# Designing a minibinder for a probable bacterial acetyltransferase

The target is a probable acetyltransferase from bacteria: MLEIDGLELMGENVKSKLKSCGENVTIYPMAKIAFPHTVEIAANAKIRDFAFIFAGEGVKIGEYSDIQPHTVIWGGGKTIIGDRVSTGPGTVFLSQTYSHKTPGRKMVDGMGDEQSEILGGVLEVGNDVYIGANSTIMPVKIGEGCVIGAGSFVGKDCEPWGIYVGSPAKRVGERDR

The starting binder is: DLEAQLEEMREWLRMMQQRYEKLQRMVQQIENSDDDPEEKEEQVEFIRAALANMQNKMREMEKEIQQLERQLRQQ

Backbone model:
Amino acid sequence: MLEIDGLELMGENVKSKLKSCGENVTIYPMAKIAFPHTVEIAANAKIRDFAFIFAGEGVKIGEYSDIQPHTVIWGGGKTIIGDRVSTGPGTVFLSQTYSHKTPGRKMVDGMGDEQSEILGGVLEVGNDVYIGANSTIMPVKIGEGCVIGAGSFVGKDCEPWGIYVGSPAKRVGERDR
Amino acid sequence: DLEAQLEEMREWLRMMQQRYEKLQRMVQQIENSDDDPEEKEEQVEFIRAALANMQNKMREMEKEIQQLERQLRQQ
């Protein structure tokens, strides 16, 4: 049998494996969390069906945050999602990856000095951020209160309370505080 | 059971393929944008590296699916 069985990492089964899990957290049956020992999920958060969290250096999900269906957190770097964040369905968060342009370097973990250069870094989403469906988020800081329009590519930091739309995303307004 | 595991893996692979295709289109959108060329190049480099990583993981999963399919057919 191949070592691809992840049922222990799916749904409510994964809760006991998290670094911390708050009260009233719902992890829907088809949601999957790899490397859960570095994942912290605060109270009242929801991880909906077909969300995939590929943790590495750590993932934090704040209180009442809603990780909508088909959301992917990828890359193995640190991802911090604040309180009351909605990640529109299908949104992808990319924290780190291995460079494919470094000659002679390996693109797998554990190779020491032979390992390819790691691109990216910490991805932060502030409290009260709304991210529209099918957006793509690079390792940037999205300030508190931002609205990210559906289908956006966010490749630069977003200042708090801004409204950002497009691919690539541009600031088109500001919310009231 | 084996059939349920296979179904889950196929669904996960389909979802990863959707994400791969979306990121491929994103590279084109970035390249066609009027943003600063140096910033575009950096963003494209990051996304192309992520695509390569995703492709490797999808290939690994395809092999595992094929192995399970053969195993199921032999039952």

All structures and binding effects described here are computed predictions, not experimental findings.

1. Binder F46, on helix 2, nestles among target residues that include L94, T97, L119, M138 and P139. Does the F46->S variant retain less affinity than the starting design? Prediction: yes, far less. The model cannot place this variant reliably, probably because a small, polar serine leaves a largely hydrophobic pocket empty. The starting design remains the template, the best design so far, on which each step builds.

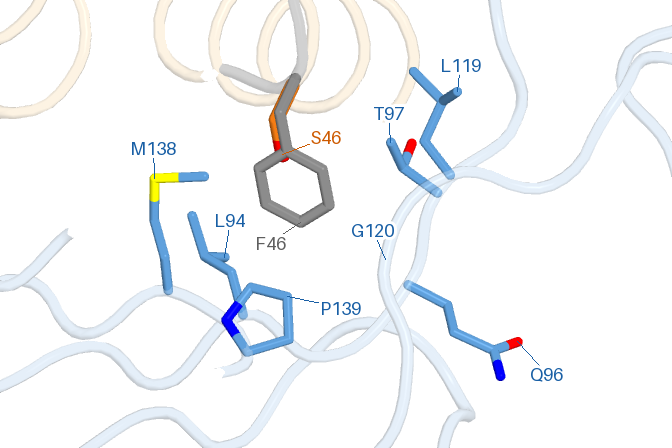
F46->S overlaid on the earlier pose, with the old side chain gray, the new one orange, and target residues including L94, L119 and M138 blue. These views use one predicted model apiece and draw its polar contacts as dashes; the description keeps to bonds found in a majority of the models.

2. Binder M26, on helix 1, rests against target F153. What does M26->V do to binding? Prediction: it improves it greatly, and the variant becomes the template. Valine still meets F153, and binder Q29 now settles against target S167. A compact, less flexible side chain may let this end of the helix sit more snugly.

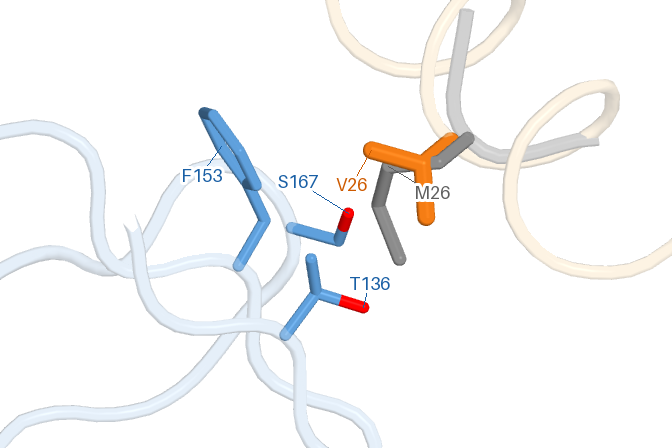
M26->V beside target T136, F153 and S167.

3. Binder N53, on helix 2, only grazes target T97, Y98 and M107. Would swapping the template for the N53->E variant improve binding? Prediction: no, it's a lateral move, and it is not kept. Glutamate hydrogen bonds to target W74, T97 and the Y98 backbone, but those bonds may only repay the cost of stripping water from its charge.

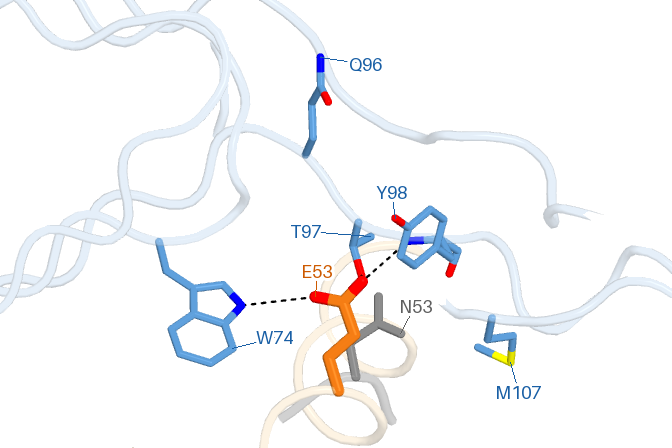
N53->E near target W74, T97, Y98 and M107.

4. D35, in the binder's loop, touches target P168 and forms a salt bridge with K170. Does D35->W help or hurt? Prediction: it hurts badly. Tryptophan lies against target F153 and P168, the salt bridge goes, and binder E8, Q29 and Q43 lose contacts. A bulky ring in place of a small acid may shift how the whole binder sits.

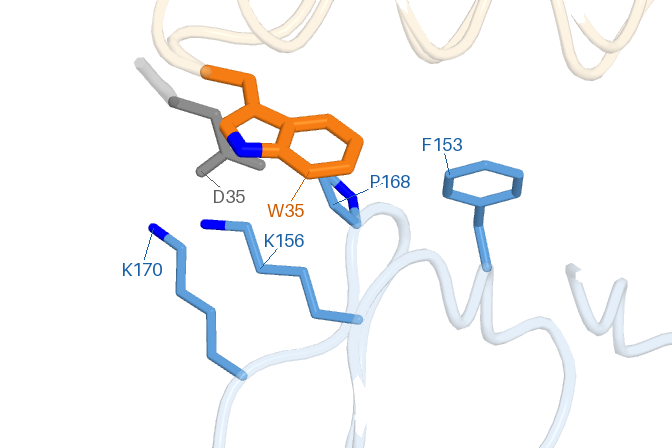
D35->W with target F153, K156, P168 and K170.

5. Binder I47, on helix 2, leans on target F153. Would the I47->Y variant be preferred over the template? Prediction: no, the template binds far better. No dependable bound structure emerges, so the new contacts are unknown. Tyrosine is plausibly too large for the space beside F153.

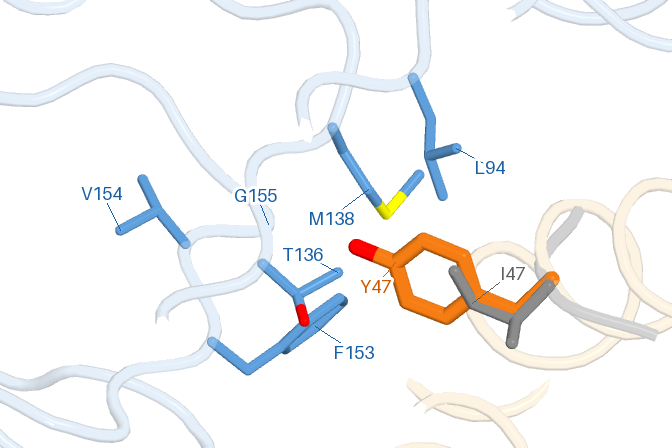
I47->Y overlaid on the earlier pose, near target L94, T136, M138 and F153.

6. Binder A52, on helix 2, just brushes target M107. Does the A52->V variant retain less affinity than the template? Prediction: no, it retains about the same. Valine makes fuller contact with M107, but this spot seems too peripheral to matter, and alanine stays.

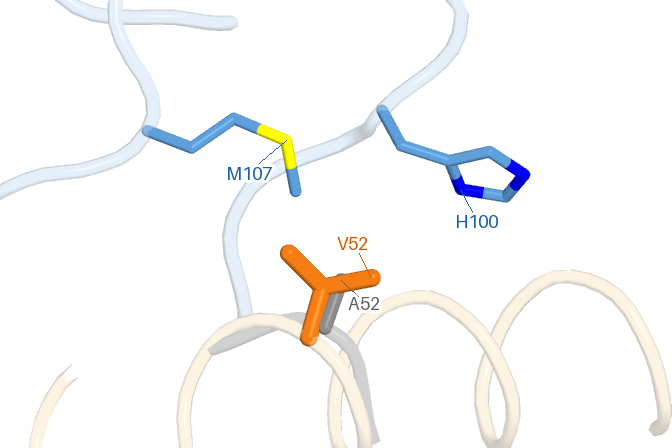
A52->V beside target H100 and M107.

7. Binder I30, on helix 1, also sits against target F153. How does I30->E affect binding? Prediction: it impairs it severely. Glutamate still reaches F153, while binder S33 loses target P168 and binder W12 loses target F50. A carboxylate is probably a poor substitute for hydrocarbon against an aromatic ring, even though the two still touch.

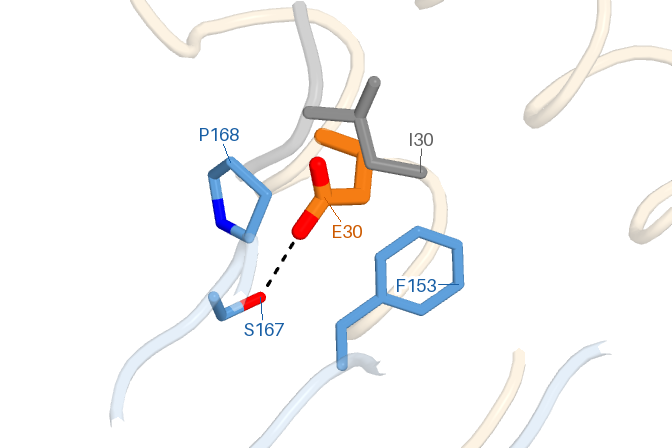
I30->E with target F153, S167 and P168.

8. Binder L23, on helix 1, contacts target L94. Would trading the template for the L23->H variant improve binding? Prediction: no, it's a setback. Histidine meets target V92 and T136 instead, hydrogen bonding to the latter, while binder M16 and M54 both lose target W74. The new bond apparently cannot make up for the lost hydrophobic packing.

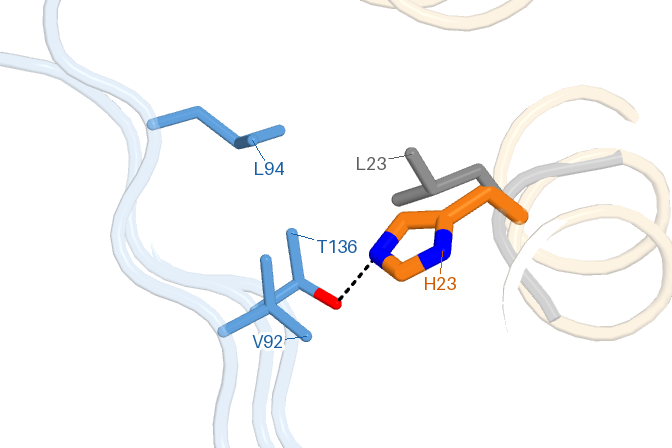
L23->H among target V92, L94 and T136.

9. The template therefore still has L23 against target L94. Does L23->A help or hurt? Prediction: it hurts a great deal. Alanine makes no lasting contact with the target, and nearby binder R19 shifts from target V72 toward G90. Together with the previous step, this suggests that the position needs both reach and a nonpolar surface.

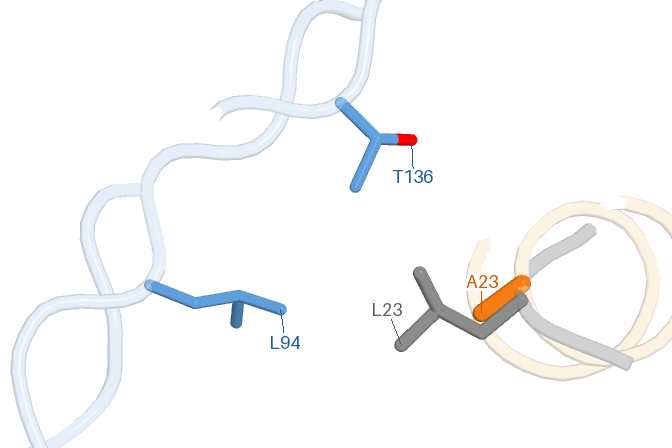
L23->A near target L94 and T136.

10. Binder Q43, on helix 2, touches target M138 and F153 and hydrogen bonds to the G155 backbone. Would the Q43->W variant be preferred for engaging the target? Prediction: yes, it binds better, and it becomes the template. Tryptophan keeps the hydrogen bond and F153, gives up M138, and spreads over target G155, K156 and P168. Its indole likely suits the site by pairing a hydrogen bond donor with a broad, flat surface.

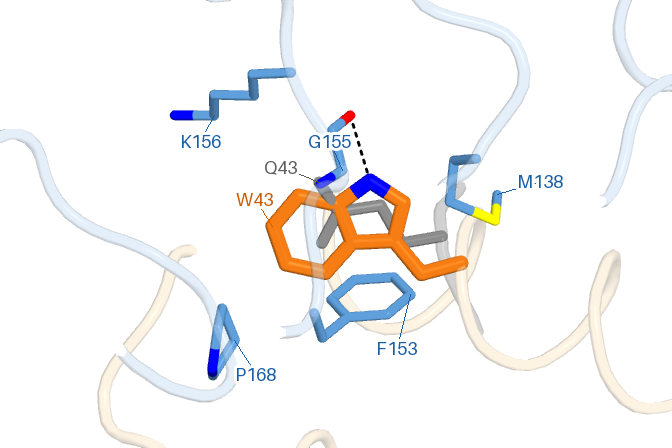
Q43->W with target M138, F153, G155, K156 and P168.

11. Binder F46 still occupies the pocket lined by target L94, Q96, T97, L119, G120, M138 and P139. Does the F46->V variant hold less affinity than the template? Prediction: yes, much less. Valine reaches only L119 and M138. Like serine, it appears too small for the pocket, so being hydrophobic is probably not enough.

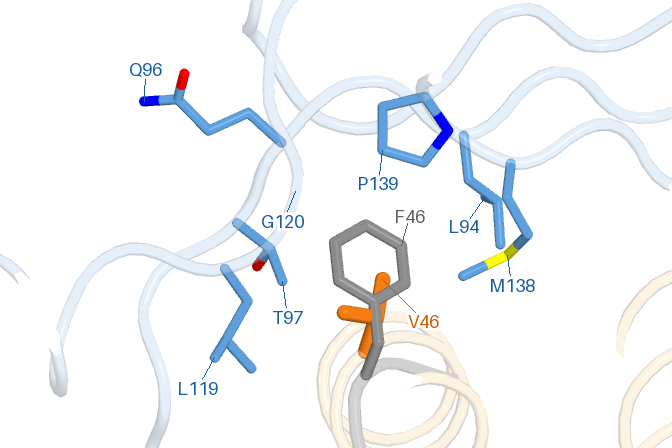
F46->V among target residues including L94, T97, L119, M138 and P139.

12. Binder E60, on helix 2, lies against target L2. Briefly, what does E60->Q mean for binding? Prediction: essentially no effect, so the template stands. Glutamine only skims L2, which suggests that neither this contact nor the charge contributes much.

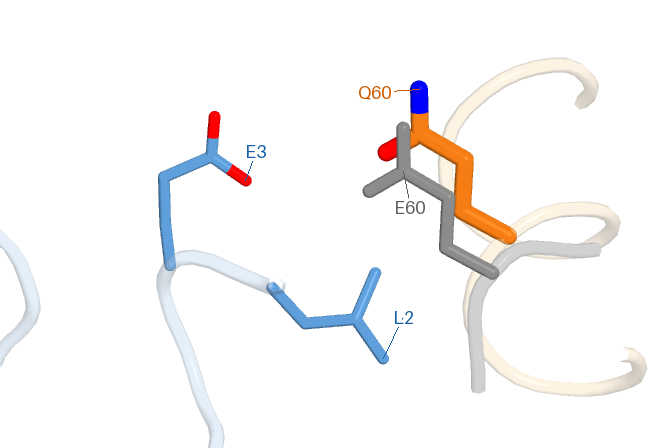
E60->Q beside target L2 and E3.

13. Back in the binder's loop, D35 touches target P168 and pairs with K170. Would switching to the D35->E variant improve binding? Prediction: no, it's a sideways move, and aspartate stays. Glutamate keeps P168 but loses the salt bridge. That bridge thus looks dispensable, and the trouble with tryptophan more likely came from its bulk or from removing the charge altogether.

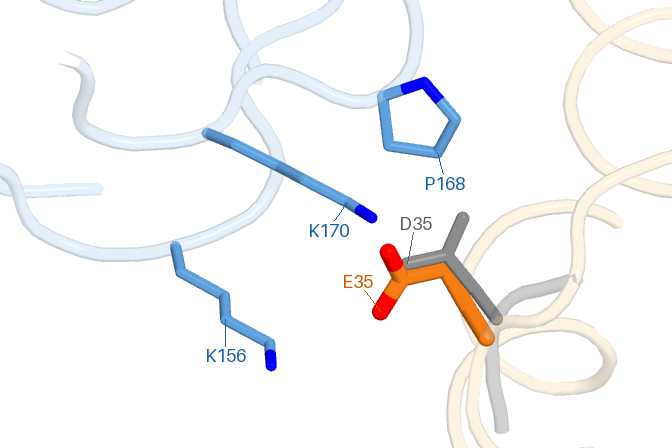
D35->E near target K156, P168 and K170.

14. Binder R19, on helix 1, hydrogen bonds to the backbone of target H70 and lies along V72, G90 and V92. Does R19->Q help or hurt? Prediction: neither, and the change is not kept. Glutamine bonds to the backbones of both H70 and G90 and still touches V72. A neutral polar side chain seems to serve as well as a positive one.

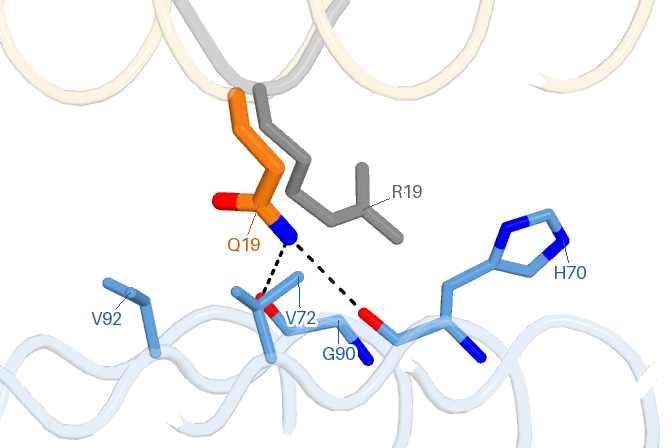
R19->Q with target H70, V72, G90 and V92.

15. Binder M15, on helix 1, rests on target F50 and H70. Would the M15->N variant be favored over the template? Prediction: yes, it binds better, and it takes over as the template. Asparagine hardly reaches either residue. Binder W12 exchanges target F50 for I4, and binder A50 gains target L94. The shorter side chain may let the helices resettle, but the contacts do not clearly explain the gain.

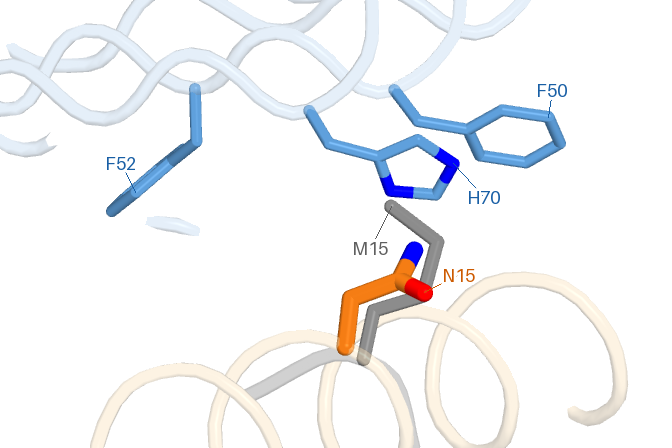
M15->N near target F50, F52 and H70.

16. Binder M61, on helix 2, contacts L2 and I4 at the target's N-terminus. Does the M61->L variant retain less affinity than the template? Prediction: yes, it retains less. Leucine finds no stable partner, and binder A50 loses target L94. Methionine's longer, unbranched chain probably spans a gap that leucine cannot.

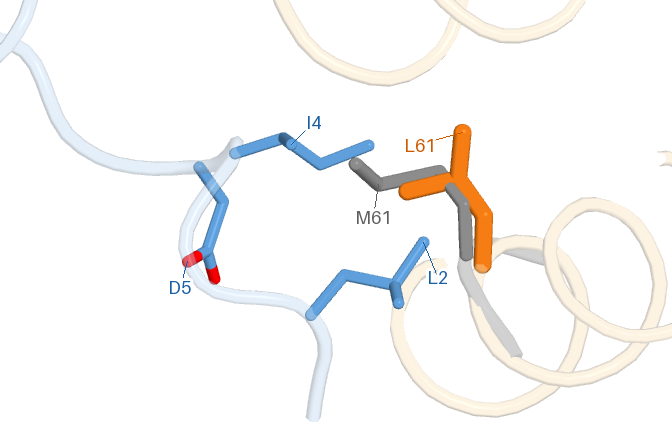
M61->L beside target L2, I4 and D5.

The best design overall carries M15->N/M26->V/Q43->W and is predicted to bind far better than the start, with a confidently modelled interface. Its sequence is: DLEAQLEEMREWLRNMQQRYEKLQRVVQQIENSDDDPEEKEEWVEFIRAALANMQNKMREMEKEIQQLERQLRQQ

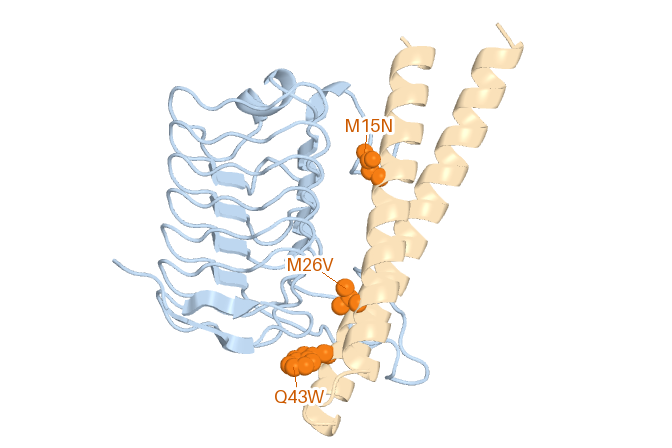
The final complex, with the target pale blue, the binder pale orange, and the side chains of M15->N/M26->V/Q43->W as orange spheres.

For this target, the predictions favor hydrophobic side chains that match the space available. The binder's anchor appears to be F46, whose ring fills the pocket around target L94, L119, M138 and P139. A second cluster surrounds target F153, where the favored binder residues are the aliphatic V26, I30 and I47, along with W43, which also hydrogen bonds to the target's G155 backbone. Elsewhere on the binder, the predictions prefer leucine at 23, asparagine over methionine at 15, and methionine at 61 to reach target L2 and I4.

They argue against shrinking binder positions 23 or 46, putting histidine at 23 or an acid at 30, and placing a large aromatic at 35 or 47. Either acid serves at 35, and either arginine or glutamine at 19. Extra hydrogen bonds at 53 and extra contact at 52 bring no predicted gain, so the fit in the two hydrophobic patches deserves attention first.